Mutations in a nanobody directed at shikimate dehydrogenase

The target was shikimate dehydrogenase (NADP(+)) from Bacteroidota.

Target sequence: MSKFGLLGKNIGYSFSKSFFSEKFEKENLPHSYENFDISSIEKFPNIISKTPNLKGLSVTIPYKQQVIPFLDNLNEEAEIIGAVNTIKISDEKKLTGYNTDHFGFQKSLKDFLPLQQKTALILGTGGASKAIAYALGNLGFDFKFVSRTATLNMLDYSSLNQAIIEKHLLIINCTPLGTYPNIEGCPNIPYQYLTKNHLLFDLIYNPSETEFLKRGKSQGTKTSNGLKMLQHQAERAWEVWNS

Starting nanobody, numbered sequentially rather than by an antibody scheme: QVQLQESGGGLVQAGGSLRLSCAASGNINSLKANGWYRQAPGKERELVASIIFGVLIKYADSVKGRFTISRDNAKNTVYLQMNSLKPEDTAVYYCAASDYVGPGFVGRDEKRYSYWGQGTQVTVSS

Here is the predicted structure of the unmutated complex.
């Protein structure tokens, strides 16, 4: 009887809880998956010490980076990325951090490759965007971040013009703009310059078609939401916990 | 071949600032990671800051909040902005670069970098 769970803040509903609960039921596995909704990362050690048979955790906003000081080890990808979405807990309570987001993204992106050029914009700068950057770097993409508070080597939204959009064929939304319940929002990019050679990839899975994706579709652009990425990262997390 | 040239070192009073530069030349199109290391007298060389794929940044705990690494892709130059300098920051500072990020890269941080500058002295007086 092993216990697993999701570490986060304000996580009433979660993709991961549904995914693993359904998996355990379908496969007749004697395991449970619980939400660990904590108000600050300082409460994280209590989860480890007070939860019997805890073998693994998923980690979501806002703790993907904040949890790192509490871990004993990081695997190679998590160390480079600088964010953790998966924790393996040994029988001796040794905590090893992993990141499966880059794997999930690469696997879900594979159905759309090759693009005419390996060029991308990453919208947003949070922990998920770091995993995307790692994946794109390994795939040989030339890419830039776009942020409202742009620093050196980033673009701000006001600088996005026709030339920049035409140069960057893959555009990934790593912001929460457009996620349920505020589904009318979208990143402020000049959608009129998108073409059939572009791919819009939204990390959001709910709604299944965000305003970002709708505006791309109206320009003939290929689109993908984040559902397959979430499925693939969760499947990889299961492999990590059983390794 | 890639060649790295540091500049910007010198003598500064405690609490002061310096900006180090590391200019890269040669076959630089494939560089994927950059780092700054330092070595104080009688001590081992240690990582100060790194930037991978131009965006994935790490700092040593001793410099967090005081030092900033950045990369200017147009100039093929990596910077280390050092603020609130302390006497214990006194060291020879080396820039490093790698054209490889992948399996085995994370081993010893120093071993993952193929190209090194000759170093620049930073001295912080009390």
């Amino acid at each position: 009887m092993s216990k697993f769970g999701l570490l986060g803040k304000n996580i009433g509903y979660s993709f991961s809880k549904s995914f693993f609960s359904e998996k355990f039921e379908k496969e007749n596995l004697p395991h449970s998956y619980e939400n660990f909704d904590i108000s600050s990362i300082e409460k994280f050690p209590n989860i480890i010490s007070k939860t019997p048979n805890l073998k693994g955790l998923s980690v979501t906003i806002p703790y993907k980076q904040q949890v790192i000081p509490f871990l004993d080890n990081l695997n190679e990808e998590a160390e480079i990325i600088g964010a953790v979405n998966t924790i393996k807990i040994s029988d001796e309570k040794k905590l090893t951090g992993y990141n499966t987001d880059h794997f999930g993204f690469q696997k879900s992106l594979k159905d759309f490759l090759p693009l005419q050029q390996k060029t991308a914009l990453i919208l947003g700068t949070g922990g998920a965007s770091k995993a995307i950057a790692y994946a794109l770097g390994n795939l040989g993409f030339d890419f830039k971040f776009v942020s409202r508070t742009a620093t050196l080597n980033m673009l701000d939204y006001s600088s996005l013009n026709q030339a920049i959009i035409e140069k960057h064929l893959l555009i990934i939304n790593c912001t929460p703009l457009g996620t349920y319940p505020n589904i009318e929002g979208c990143p402020n990019i000049p959608y009129q310059y998108l073409t059939k050679n572009h791919l819009l990839f939204d990390l959001i899975y709910n709604p299944s078609e965000t305003e970002f994706l709708k505006r791309g579709k109206s320009q003939g652009t290929k689109t993908s939401n984040g559902l397959k990425m979430l499925q693939h990262q969760a499947e990889r997390a299961w492999e990590v916990w059983n390794s | 071949q890639v060649q790295l040239q540091e500049s910007g070192g010198g003598l500064v009073q405690a609490g002061g600032s310096l900006r180090l530069s590391c200019a890269a030349s040669g076959n630089i199109n494939s560089l994927k990671a950059n780092g700054w290391y330092r070595q104080a007298p009688g001590k081992e060389r240690e990582l100060v800051a790194s930037i991978i794929f131009g965006v994935l940044i790490k700092y040593a705990d001793s410099v967090k909040g005081r030092f900033t690494i950045s990369r200017d892709n147009a100039k093929n130059t990596v910077y280390l902005q050092m603020n609130s300098l302390k006497p214990e920051d006194t060291a020879v500072y080396y820039c490093a670069a790698s054209d490889y990020v992948g399996p085995g890269f994370v081993g010893r941080d120093e071993k993952r970098y193929s190209y090194w500058g000759q170093g620049t002295q930073v001295t912080v007086s009390s």

All structures and binding effects described here came from computer prediction, not from experiment.

1. Phe53Gln/Leu56Val/Val101Asp altered the starting nanobody, the first parent. In CDR2, Phe53 had packed against target Tyr134, Gly137 and Asn138, and Leu56 against target Lys130 and Tyr134. Val101, in CDR3, had grazed target Ile80 and Asn138. The mutant was predicted to bind far less strongly. It could not be placed reliably on the target, perhaps because both CDR2 mutations withdrew nonpolar surface from Tyr134.

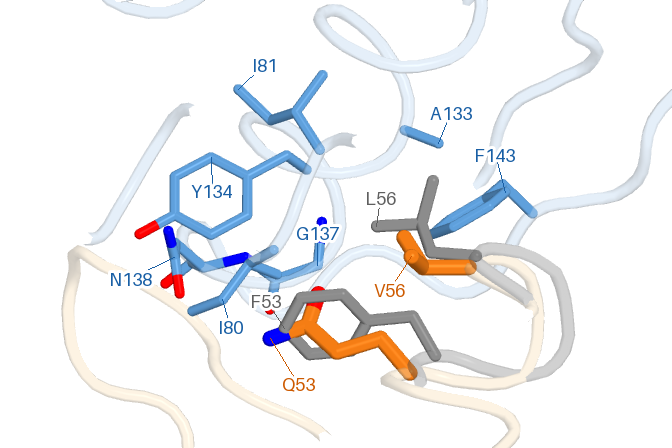
Leu56Val and Phe53Gln, superposed on the parent's pose near target Ile80, Tyr134 and Asn138, with old side chains gray, new ones orange and target residues blue. These views use one predicted model apiece and draw its polar contacts as dashes; a bond that most other predictions lack is treated as absent in the text.

2. Ile52Val/Leu56Phe/Pro103Gly changed Leu56, its CDR2 neighbor Ile52, which lay against target Ile80, and Pro103, which brushed target Glu76. Against the parent, predicted binding was about equivalent, and the parent was kept. Val52 still met Ile80, while Phe56 spread across target Ile80, Ile81, Lys130, Ala133 and Tyr134. Two backbone hydrogen bonds disappeared, from framework Arg71 to target Asn153 and from Gly104 to target Glu76, possibly offsetting the wider packing.

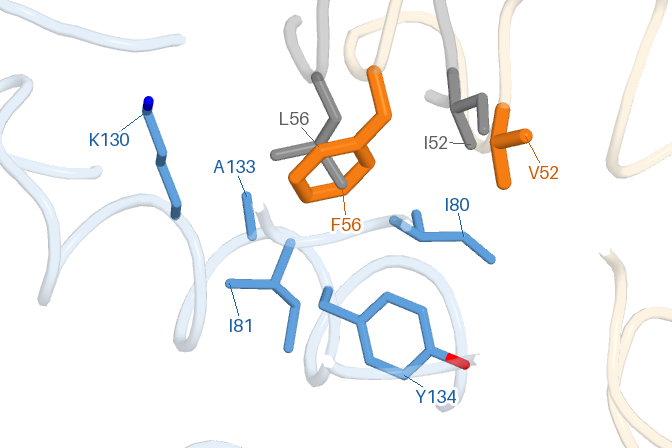
Leu56Phe and Ile52Val beside target Ile80, Ile81, Lys130, Ala133 and Tyr134.

3. Ile52Asn/Val55Arg/Pro103Gly revisited positions 52 and 103 and replaced Val55, which had rested on the target's strand residues Phe143 and Phe145. Modelled binding dropped steeply, and no dependable pose emerged. Since Gly103 had been tolerated in mutant 2, the likelier cause was putting an amide and a charge against hydrophobic surfaces.

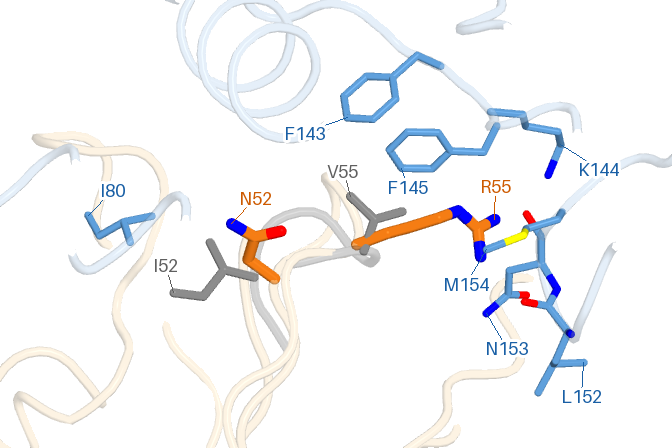
Val55Arg and Ile52Asn, superposed on the parent's pose near target Ile80, Phe143 and Phe145.

4. Val101Pro/Phe105Leu/Val106Ala lay wholly in CDR3. Besides Val101's light contacts, Phe105 had hydrogen-bonded through its backbone to target Glu76, and Val106 had packed on target Glu76, Glu79 and Ile80. The mutations left a roughly equal binder in the prediction and were not adopted. Leu105 kept the backbone bond, which needs no particular side chain. Pro101 only skimmed Asn138 and Ala106 packed only on Glu79, but a new salt bridge from binder Arg108 to Glu79 may have compensated.

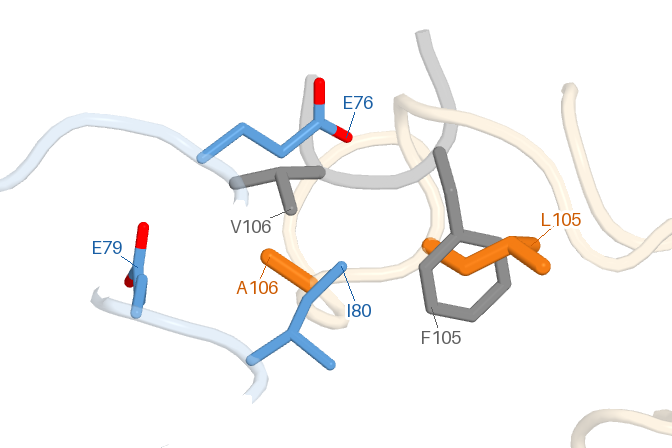
Val106Ala and Phe105Leu beside target Glu76, Glu79 and Ile80.

5. Phe53His/Val55Arg/Leu56Glu replaced three CDR2 residues that together covered target Tyr134, Phe143, Phe145 and nearby positions. The result was a large loss of predicted affinity, with no credible complex. Although glutamate could in principle pair with target Lys130, this largely nonpolar patch probably offered too little in return for stripping water from polar groups.

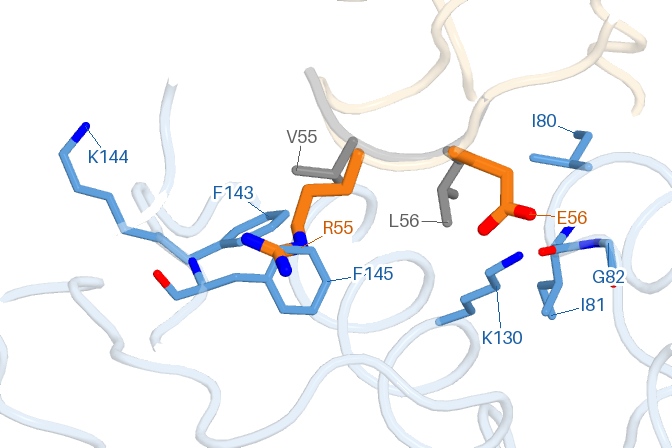
Val55Arg and Leu56Glu, superposed on the parent's pose near target Lys130, Phe143 and Phe145.

6. Phe53Leu/Val55Ala/Leu56Tyr changed the same three packing residues without introducing charge. This mutant was expected to bind much more weakly. Its position on the target was uncertain. Leu53 and Ala55 remained hydrophobic but were smaller, while Tyr56 was larger, suggesting that shape mattered as well as nonpolar character.

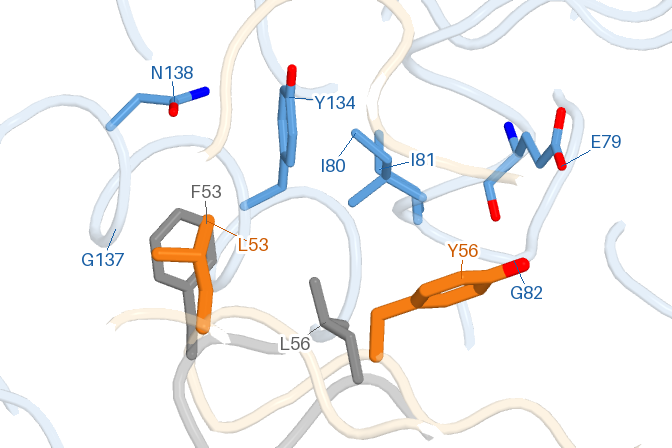
Leu56Tyr and Phe53Leu, superposed on the parent's pose near target Ile80, Tyr134 and Asn138.

7. Leu56Gln/Pro103His/Val106His altered the contact with target Lys130 and Tyr134, along with two CDR3 residues bordering target Glu76. Relative to the parent, computed binding was far weaker, and no pose was trustworthy. Glutamine may have been too polar for leucine's place, though either histidine could have crowded the target helix.

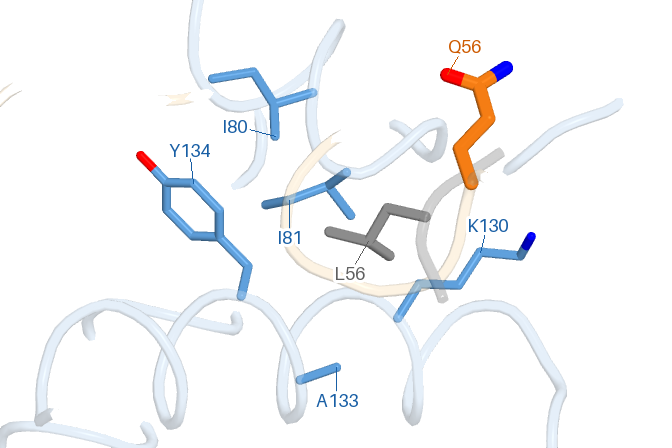
Leu56Gln beside target Ile80, Lys130 and Tyr134.

8. Ile52Leu/Leu56Ile/Gly104Asp exchanged isomers at the contacts with target Ile80 and Tyr134, and replaced the glycine whose backbone bonded to target Glu76. Binding fell sharply in the model, which settled on no clear arrangement. Aspartate could have repelled Glu76, and the shifted branching of either isomer could have spoiled the fit.

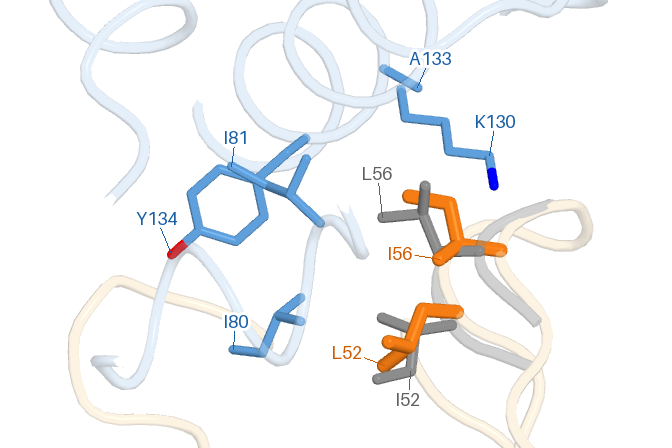
Leu56Ile and Ile52Leu beside target Ile80, Ile81 and Tyr134.

9. Phe53Tyr/Leu56Tyr/Phe105Tyr put tyrosine at both contacts with target Tyr134 and at the backbone link to target Glu76. This made a much weaker predicted binder, without a reliable pose. Phenylalanine had been accommodated at all three positions, so one or more added hydroxyls probably lacked room or a partner.

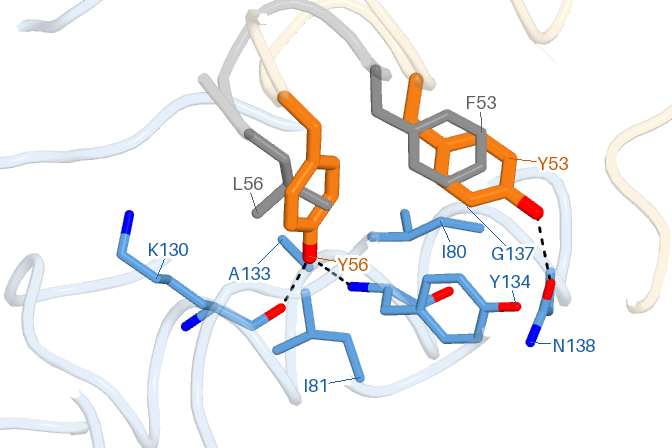
Leu56Tyr and Phe53Tyr beside target Lys130, Tyr134 and Asn138.

10. Phe53Gln/Leu56Ala/Phe105Tyr changed those same contacts with target Tyr134 and Glu76. Predicted affinity suffered a large loss, and the binding mode was unresolved. As in mutant 1, removing the ring at 53 while shortening residue 56 plausibly left Tyr134 poorly covered.

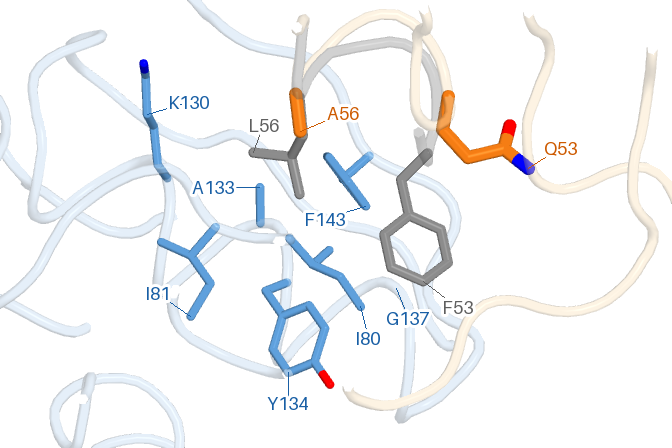
Phe53Gln and Leu56Ala, superposed on the parent's pose near target Lys130, Tyr134 and Gly137.

11. Pro103Ser/Gly107Leu/Ser114Glu changed three CDR3 residues, of which only Pro103 had touched the target, lightly, at Glu76. The mutant was predicted to bind more strongly and became the parent. Leu107 packed on target Glu79 and Ile80, whereas Ser103 and Glu114 made no lasting contact. Binder Phe105 now reached Ile80 and Arg108 formed a salt bridge with Glu79, although Gly104 lost its hydrogen bond. Fuller burial of Ile80 was a plausible benefit, but no mutation was tested alone.

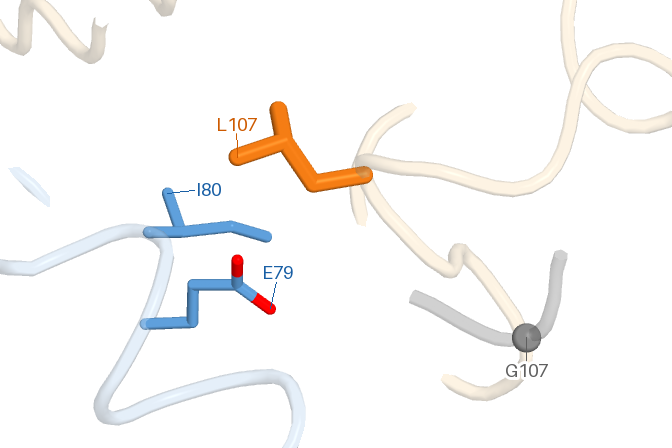
Gly107Leu beside target Glu79 and Ile80, with the earlier binder superposed on the mutant's pose.

12. Asn29Ser/Ile52Val/Lys58Arg changed a CDR1 residue with no persistent contact, the isoleucine on target Ile80, and a CDR2 lysine that in this parent only grazed target Glu79. Against the parent, modelled binding was stronger, and all three mutations were carried forward. Ser29 stayed clear and Val52 retained Ile80. Arg58 formed a salt bridge with Glu79, hydrogen-bonded to its backbone and packed on target Gly82. Its guanidinium group, able to serve several acceptors at once, was the likeliest contributor.

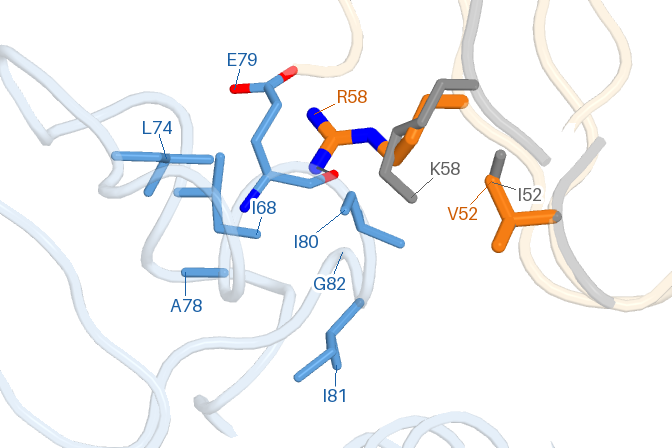
Lys58Arg and Ile52Val beside target Glu79, Ile80 and Gly82.

13. Leu56Ile/Val101Thr/Phe105Ile altered the leucine on target Lys130 and Tyr134, a valine skimming target Ile80, Tyr134 and Asn138, and the ring now resting on Ile80. Predicted binding dropped greatly, and no convincing pose remained. Ile56 had also appeared in mutant 8, hinting that branching near the backbone fitted badly there, though losing the Phe105 ring might also have mattered.

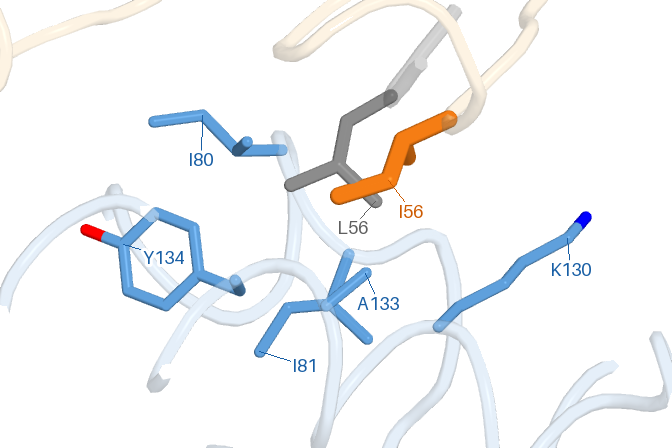
Leu56Ile beside target Ile80, Lys130 and Tyr134.

14. Leu56Phe/Arg58Lys/Leu107Thr changed Leu56 again, along with the arginine engaging target Glu79 and Gly82 and the leucine covering target Glu79 and Ile80. The mutations left a far weaker binder in the model. Phe56 packed broadly, as in mutant 2, and Lys58 kept the salt bridge but neither the backbone bond nor the Gly82 contact. Thr107 had no stable partner, and binder Arg71, Phe105 and Arg108 lost their interactions. CDR3 appeared to have loosened its grip.

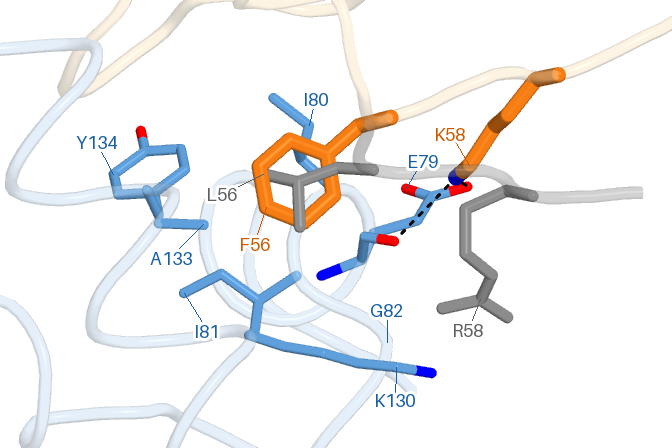
Leu56Phe and Arg58Lys beside target Glu79, Gly82, Lys130 and Tyr134.

15. Leu56Phe/Arg58Lys/Glu114Ala repeated those two CDR2 mutations but kept Leu107, changing instead a glutamate with no steady target contact. Predicted affinity showed a clear loss, milder than in mutant 14. Lys58 kept only the bond to Glu79's backbone, and Ala114 remained uninvolved. Binder Val101 gained packing on target Tyr134, but Leu107 lost its contacts, so these could not explain the milder result. Phe56 again packed broadly while Arg71's bond vanished, as in every Phe56 mutant, suggesting that the ring shifted the nanobody.

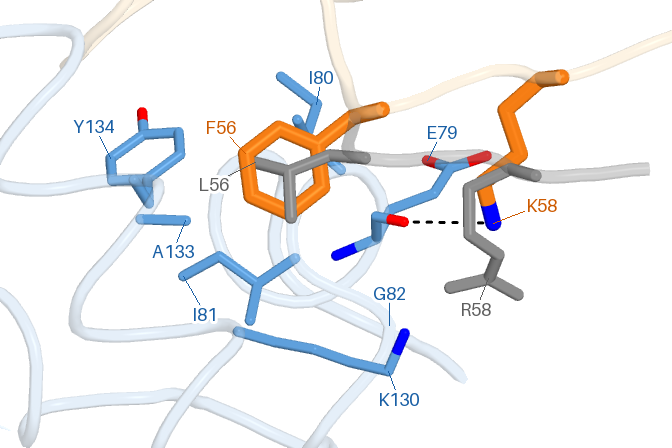
Leu56Phe and Arg58Lys beside target Glu79, Ile80, Gly82 and Tyr134.

16. Val52Leu/Phe53Tyr/Val101Tyr enlarged the residues packing on target Ile80 and on Tyr134, Gly137 and Asn138, plus the lightly engaged Val101. The mutant was predicted to bind much less strongly. Tyr53 added a hydrogen bond to Asn138 and packing on target Phe143, while Tyr101 merely brushed Asn138. However, Leu52 moved from Ile80 to Tyr134, Phe105 left Ile80, and Arg58 lost its backbone bond and Gly82 contact. The added bulk probably disturbed more than it gained.

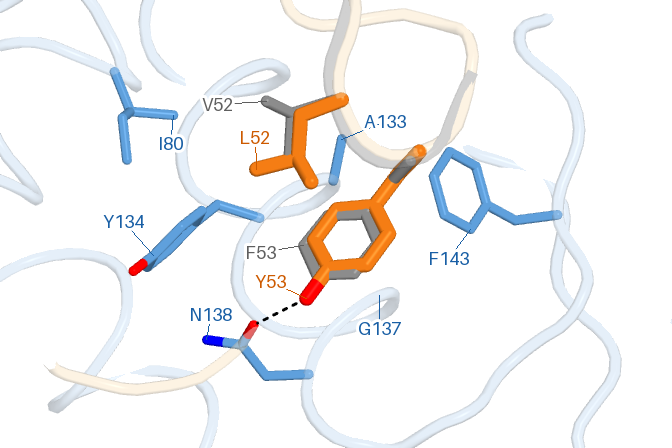
Phe53Tyr and Val52Leu beside target Ile80, Tyr134, Asn138 and Phe143.

The best design was mutant 12, carrying Asn29Ser/Ile52Val/Lys58Arg/Pro103Ser/Gly107Leu/Ser114Glu. It had a confidently modelled interface and was predicted to bind far better than the starting nanobody.

Final sequence: QVQLQESGGGLVQAGGSLRLSCAASGNISSLKANGWYRQAPGKERELVASIVFGVLIRYADSVKGRFTISRDNAKNTVYLQMNSLKPEDTAVYYCAASDYVGSGFVLRDEKRYEYWGQGTQVTVSS

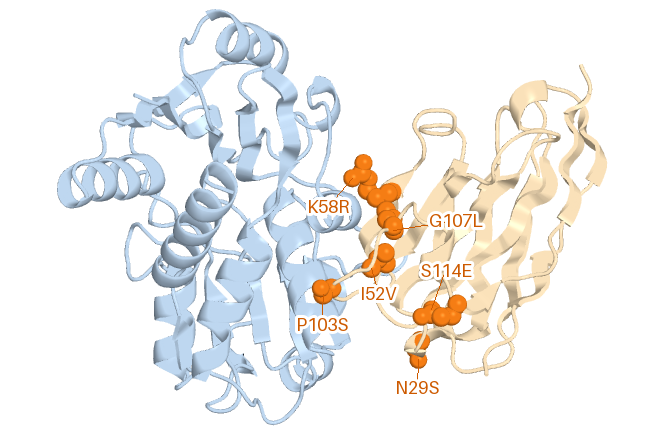
The final complex, with the target pale blue, the nanobody pale orange and side chains differing from the start as orange spheres.

Because mutations always came in threes, preferences at single positions remained inferences. The predictions favored a closely fitted hydrophobic CDR2: Val or Ile at 52 against target Ile80, Phe53 and Leu56 around target Tyr134, and Val55 on target Phe143 and Phe145. They also favored Phe105 and Leu107 over target Ile80, with Arg58 and Arg108 pairing with target Glu79. Binder Val106 on target Glu76 and the Arg71 backbone bond to target Asn153 completed the interface.

The predictions argued against polar, charged or undersized residues in the CDR2 patch. Every mutant altered at 53 or 55 fared much worse, and at 56 only phenylalanine could replace leucine with the pose preserved, without ever yielding a predicted gain. Extra bulk was best avoided wherever it cost the contacts around target Glu79 and Ile80.